Side-chain changes in a minibinder against a halobacterial output domain

Our target is a halobacterial output domain-containing protein from Halobacteria, or possibly one domain of it: MSELQVDLRAAFEDEGYDVDDVTVNRDQVRIVLLAEGESASDLEAVTYGVVDEDDVLTMNVTTESVDGQGLSTVVTFRHRG

We start from a 72-residue minibinder: SEPTEEERREFREMIMRNYTAIVKNIGREHTEEEVKEDFRILMESLLEDGDIDEEDLAYLYRRFNELLKAKQ

In silico complex, binder last:
Amino acid sequence: MSELQVDLRAAFEDEGYDVDDVTVNRDQVRIVLLAEGESASDLEAVTYGVVDEDDVLTMNVTTESVDGQGLSTVVTFRHRG
Amino acid sequence: SEPTEEERREFREMIMRNYTAIVKNIGREHTEEEVKEDFRILMESLLEDGDIDEEDLAYLYRRFNELLKAKQ
């Protein structure tokens, strides 16, 4: 598990989110939260507490239906760094 | 070391899983134009860094355009 995966999970858990998964593959990051109705700006702020905004491309916050899990909030971005 | 074909496929499918969700949410948090620009920026970065090649690029754009058409 990378330091980035650990740091991202910790940051979201410290804010009270239920983190289902954090994946980093060739600088592409995907964070799955078991949460609904979250403010995109709040989730972006948590992320930017871990990584520098200047190192982030294609930040997206989306809602996704995950089989057998109900709705999740997914944060994705590319982290150059 | 060079990624295996399966590793390349898994990466392409991770990208498409992410953009499947993003495209489904066009009109809520993003405009279509914002999503297209995000995708273009990502593709340029992946090509520049050698994470994908031209064949992967063609595949990813084809899949992305199919997602956009299905949304309409």

The site is a set of target strands rich in threonine and asparagine, with arginines at 26, 28's neighbor 30, 78 and 80. The binder meets it with its first two helices and a loop. Nobody has measured binding here; every structure and outcome is computed. Each variant mutates the binder and is compared with the reference, the best design so far.

We begin with Met14Phe and Asp51Glu. Met14, in the first helix, rests on target Thr23, Asn25 and Gln28; loop residue Asp51 meets target Arg26 and Arg78. Predicted binding moves downward. The variant cannot be placed reliably, so contacts offer no explanation.

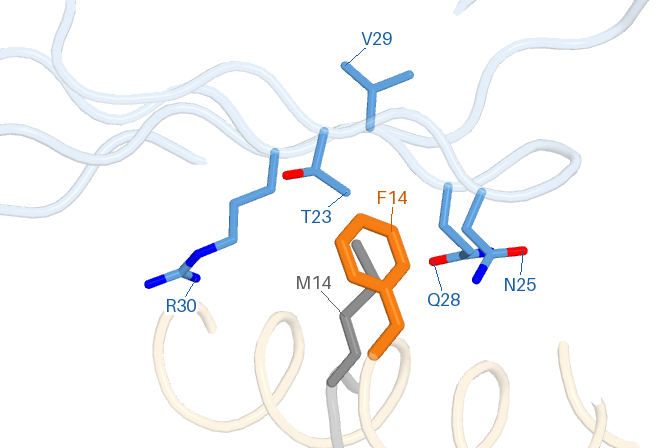
Met14Phe near target Thr23, Asn25 and Gln28, with the old side chain gray, the new one orange and target residues blue. Throughout, dashed lines are the polar contacts of just the one model drawn; some don't hold up in repeat predictions, and the text doesn't count them.

Next come Phe11Asn and Asn18Thr, both in the first helix. Phe11 covers target Asn25, Arg26 and Gln28, while Asn18 hydrogen-bonds to target Arg30. This variant is a much weaker predicted binder than the reference. Its position is uncertain; perhaps the shorter side chains cannot reach their partners.

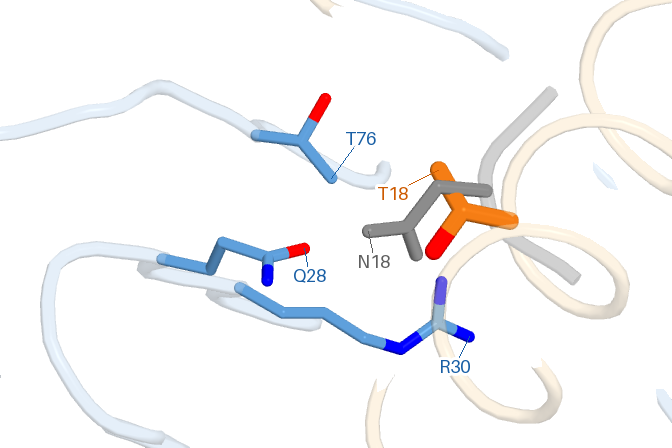
Asn18Thr near target Gln28, Arg30 and Thr76.

In the second helix we try Asp38Asn and Ser45Asp. The old residues hydrogen-bond to target Asn60 and Arg78, respectively. With these mutations, modelled binding improves greatly, and both are carried forward. The binder shifts, Asp45 forms a salt bridge with target Arg78, and Asn38 only grazes target Thr58. Moving negative charge toward the arginines probably helps, though neither mutation is tested alone.

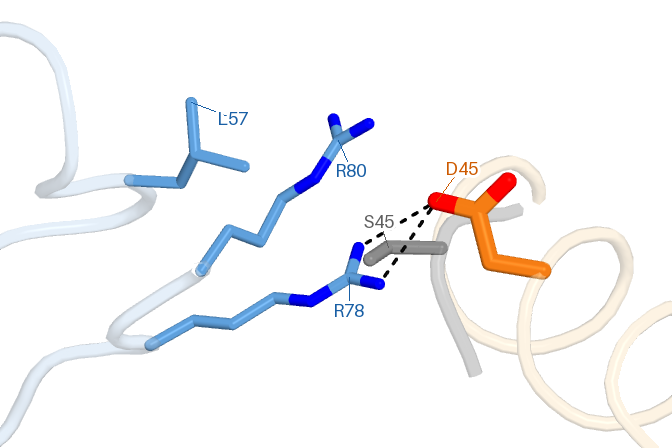
Ser45Asp near target Leu57, Arg78 and Arg80.

Now take Met14Phe with Leu46Met. Met14 lies against target Thr23, Asn25, Gln28 and Val29; second-helix Leu46 brushes target Asp27. The pair badly hurts predicted binding. Phe14 trades target Val29 for Arg30, Met46 reaches target Arg78, and the binder moves. A rigid ring may fit position 14 less well than flexible methionine.

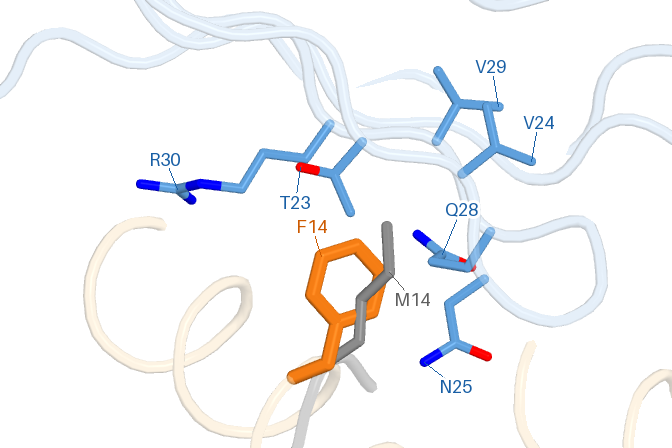
Met14Phe near target Thr23, Val29 and Arg30.

Phe11Asn with Arg17Glu replaces the ring over target Asn25, Arg26 and Gln28, and a positive side chain against target Arg30. The computed outcome is strongly negative. Asn11 bonds to the backbone of target Asn25 but loses Gln28, and Glu17 hardly reaches target Arg30. Apparently packing is sacrificed without a salt bridge in return.

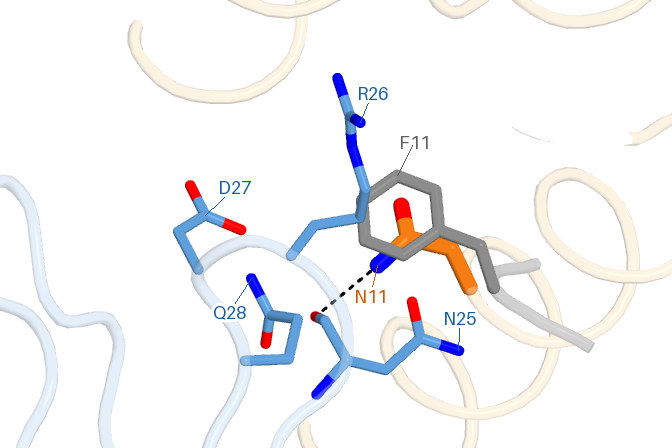
Phe11Asn near target Asn25, Arg26 and Gln28.

Phe11Trp enlarges that same ring, and Asp51Arg reverses a charge now paired with target Arg26. The prediction is a large loss. No dependable binding position emerges; crowding or repulsion between arginines could be responsible.

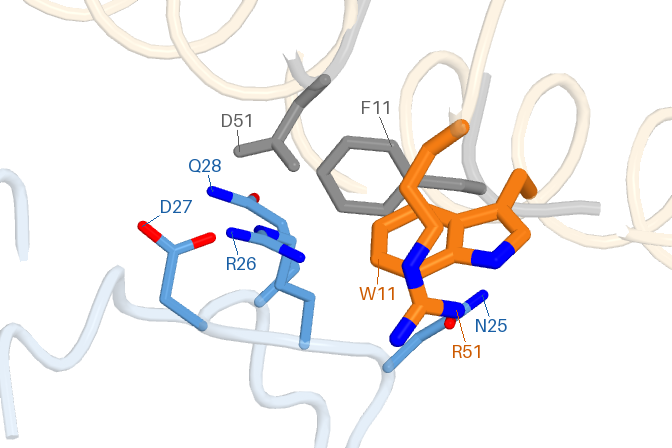
Phe11Trp and Asp51Arg near target Asn25, Arg26, Asp27 and Gln28.

Consider Ala21Thr with Leu46Met. Ala21, in the first helix, bonds through its backbone to target Asn60, and Leu46 skims target Asp27. Predicted binding moves upward, and both mutations join the reference. Thr21 hydrogen-bonds to target Arg30 and Glu64, bonds through its backbone to target Thr62, and nestles against target Val74. Binder Arg17 and Asn18 gain bonds to target Arg30, and binder Lys24 pairs with target Glu64. Met46 makes little contact, so threonine, offering both a hydroxyl and a methyl, is the likelier contributor.

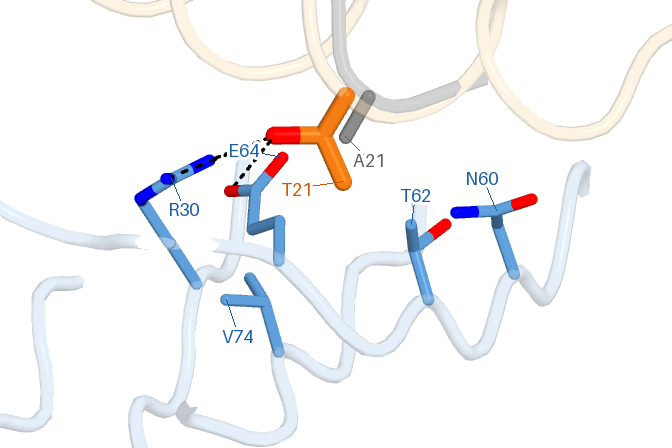
Ala21Thr near target Arg30, Thr62, Glu64 and Val74.

Then come Tyr19Thr and Asn25Tyr, in the first helix. Tyr19 grazes target Thr58, while binder Asn25 hydrogen-bonds to target Asn60, Thr62 and the Val61 backbone. This variant is expected to bind far more weakly. It has no reliable placement, possibly because tyrosine cannot reproduce the small amide's bonds.

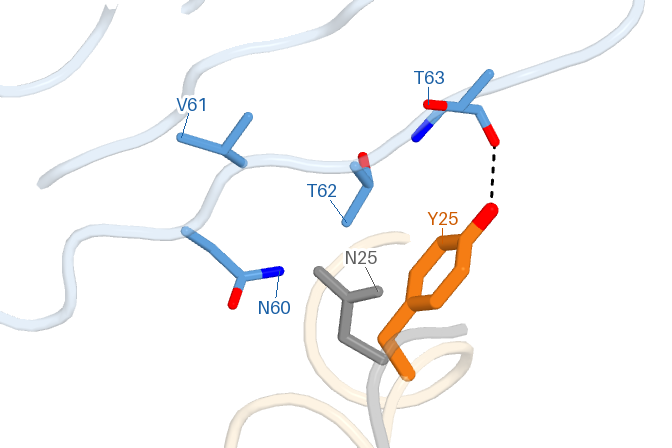
Asn25Tyr near target Asn60, Val61 and Thr62.

Asp49Pro and Asp51Ala replace the salt-bridge partners of target Arg80 and Arg26. When they enter the reference, modelled binding declines sharply. The arrangement is unresolved, but lost charge plausibly matters, and proline may disturb the end of the second helix.

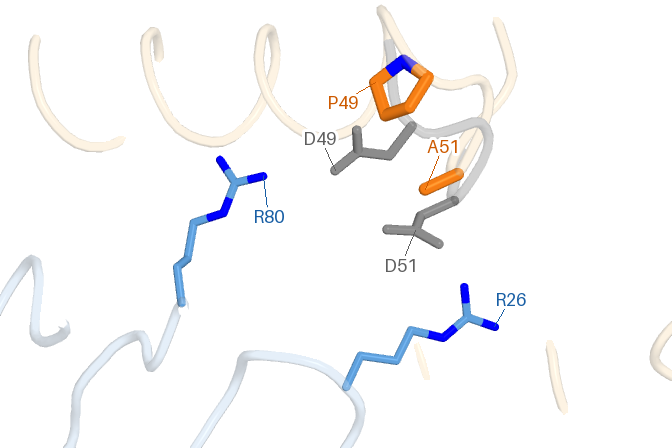
Asp49Pro and Asp51Ala, laid onto the earlier design's pose, near target Arg26 and Arg80.

We turn to Pro3Ala and Asn18Trp. Pro3, in the opening loop, brushes target Arg26; Asn18 bonds to target Arg30 and the Val29 backbone. These mutations severely hurt predicted binding. Ala3 stays peripheral, while Trp18 leans on target Gln28, Arg30 and Thr76 without those bonds. The binder shifts, perhaps to accommodate the ring.

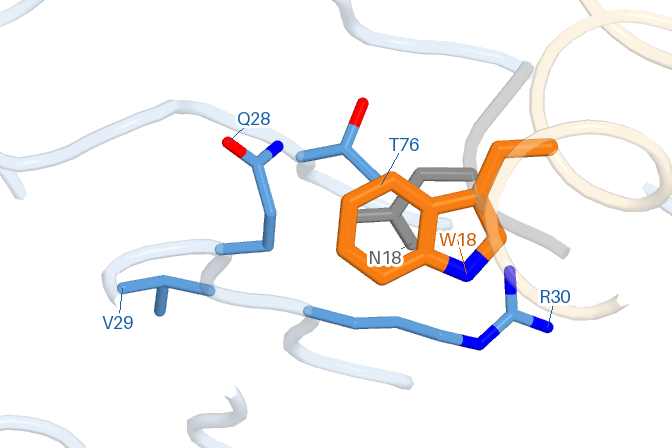
Asn18Trp near target Gln28, Val29, Arg30 and Thr76.

Phe11Ile and Asp49Glu alter the ring over target Asn25, Arg26 and Gln28, and the acid facing target Arg80. The computed result is heavily negative. Glu49 keeps the salt bridge, but Ile11 misses target Gln28, suggesting that hydrophobicity alone is not enough there.

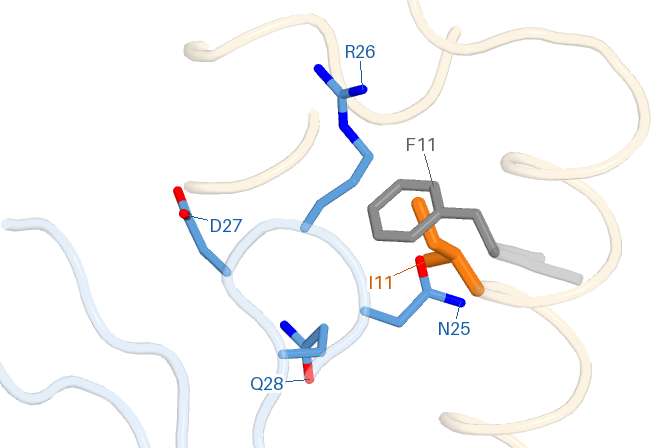
Phe11Ile near target Asn25, Arg26 and Gln28.

Next are Glu10Ser and Ile22Tyr, in the first helix. Glu10 scarcely meets target Asn25, and Ile22 rests on target Asn60. The predicted call is a large loss. Ser10 has no lasting contact. Tyr22 adds target Thr62 and a hydrogen bond to Thr76, but binder Phe11, Arg17 and Asn18 lose contacts along target residues 28 to 30. The extra bulk may cost more nearby than it gains locally.

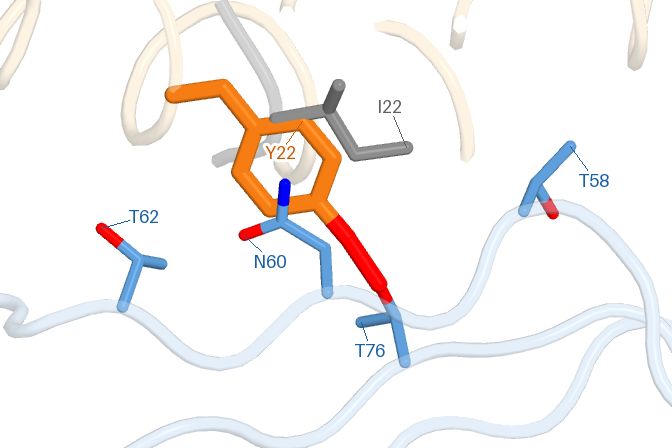
Ile22Tyr near target Asn60, Thr62 and Thr76.

Ile15Met and Ile22Leu change first-helix residues lying against target Gln28 and Asn60. Expected binding moves steeply downward. Both contacts survive and Leu22 adds target Thr62, yet the binder shifts and sheds the same contacts along target residues 28 to 30. Isoleucine's branched shape may help seat the helix.

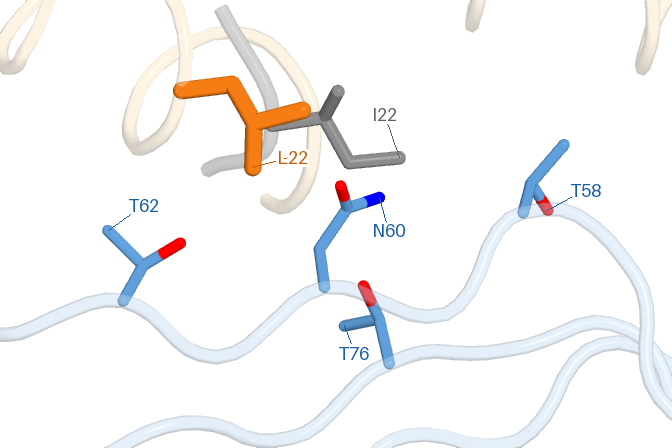
Ile22Leu near target Asn60, Thr62 and Thr76.

Phe11Tyr with Asn18Trp changes the ring beside target Arg26 and the amide bonded to target Val29 and Arg30. This is a far weaker binder in the prediction. No trustworthy placement results; tryptophan's bulk is a suspect, and tyrosine's share is unknown.

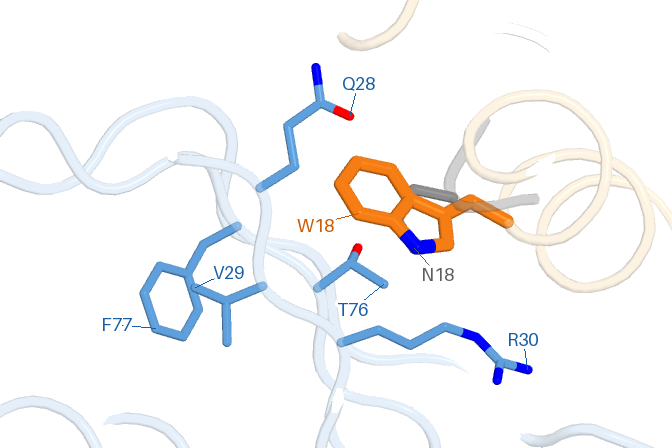
Asn18Trp near target Val29, Arg30, Thr76 and Phe77.

Asn18Leu and Asn25Thr replace the amides bonded to target Val29 and Arg30, and to target residues 60 to 62. With both introduced, computed binding declines steeply. The binder's position is unclear, plausibly because those amides anchor the helix.

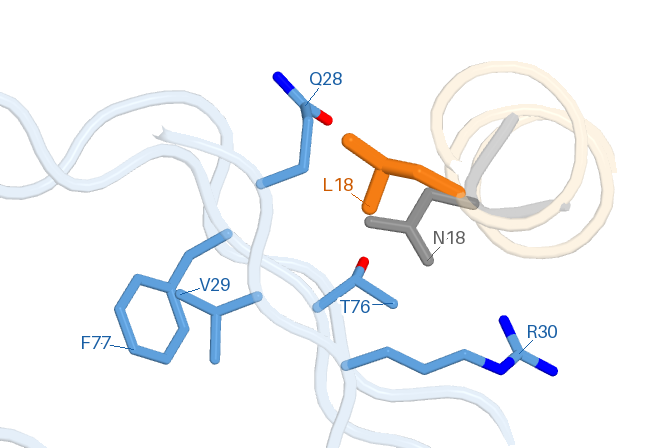
Asn18Leu, laid onto the earlier design's pose, near target Val29, Arg30 and Thr76.

Now for Arg17His and Asn18Thr, where both old residues bond to target Arg30. The pair greatly hurts modelled binding. His17 hydrogen-bonds to that arginine, but Thr18 keeps only its contact with target Thr76, and the binder shifts. Again, the amide at 18 seems hard to replace.

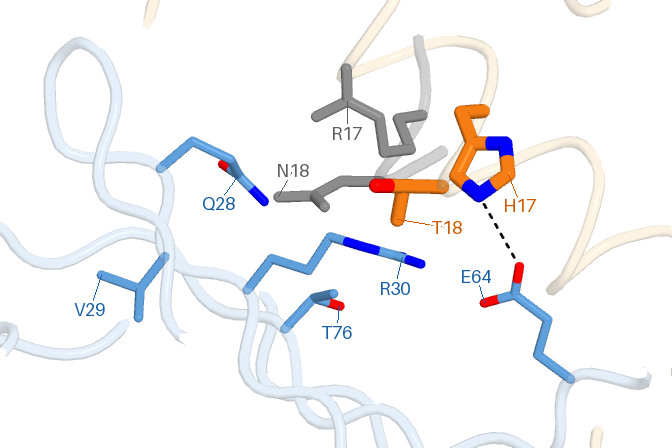
Arg17His and Asn18Thr near target Val29, Arg30 and Thr76.

Thr21Ala restores alanine beside target Arg30, Thr62, Glu64 and Val74, while Arg62Gln changes a third-helix residue with no stable target contact. The computed outcome is strongly negative. Ala21 makes only glancing contact, Gln62 stays away, and binder Arg17, Asn18 and Lys24 lose the bonds that arrived with threonine. That points to position 21, although an effect of Gln62 cannot be excluded.

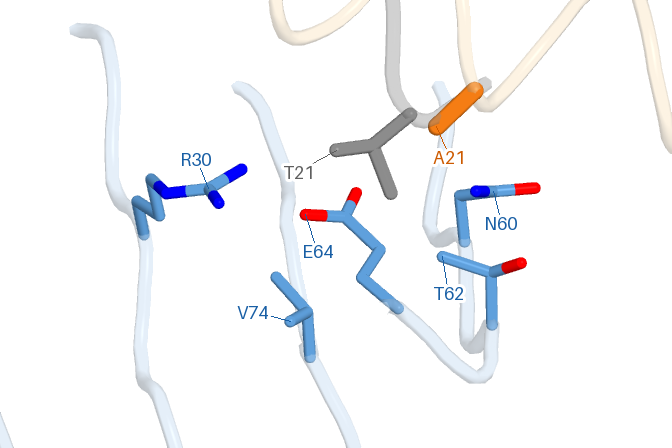
Thr21Ala near target Arg30, Thr62, Glu64 and Val74.

Thr21Gln lengthens the side chain at that same spot, and Asp49Gln neutralizes the partner of target Arg80. The prediction is a large loss. Gln21 still hydrogen-bonds to target Arg30 and Glu64 but loses its backbone bond to target Thr62. Gln49 disengages, and binder Lys24 loses its salt bridge. Both compactness at 21 and charge at 49 may matter.

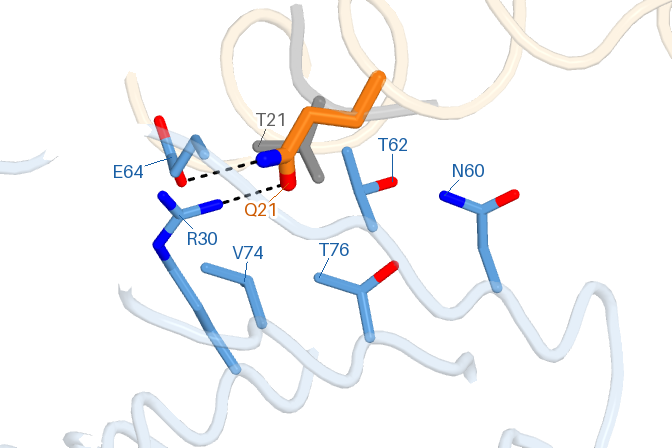
Thr21Gln near target Arg30, Thr62, Glu64 and Val74.

The best design overall carries Ala21Thr, Asp38Asn, Ser45Asp and Leu46Met. It has a confidently modelled interface and is predicted to bind far better than the start: SEPTEEERREFREMIMRNYTTIVKNIGREHTEEEVKENFRILMEDMLEDGDIDEEDLAYLYRRFNELLKAKQ

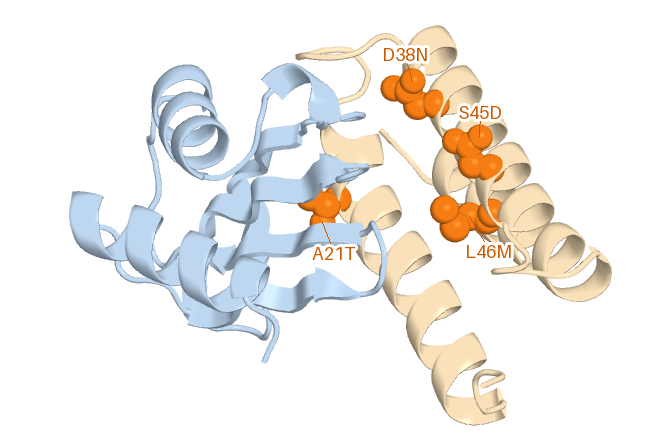
The final complex, with the target pale blue, the binder pale orange and side chains that differ from the start as orange spheres.

So what does this target want? Because mutations come in pairs, preferences at single positions remain inferences. The predictions favor compact polar side chains along the binder's first helix: Asn18 for target Val29 and Arg30, Thr21 between target Arg30 and Glu64, and Asn25 for target residues 60 to 62. Around them, they favor the hydrophobic shapes of binder Phe11, Met14, Ile15 and Ile22. They also favor acids at binder positions 45, 49 and 51, facing target Arg78, Arg80 and Arg26. Binder Asn38 and Met46 come along without separate evidence of benefit.

The predictions argue against large rings at binder positions 14, 18, 22 and 25, against replacing Phe11, and against removing or reversing those acids. Even a conservative swap or an added contact deserves caution if it unseats the first helix from the target's strands.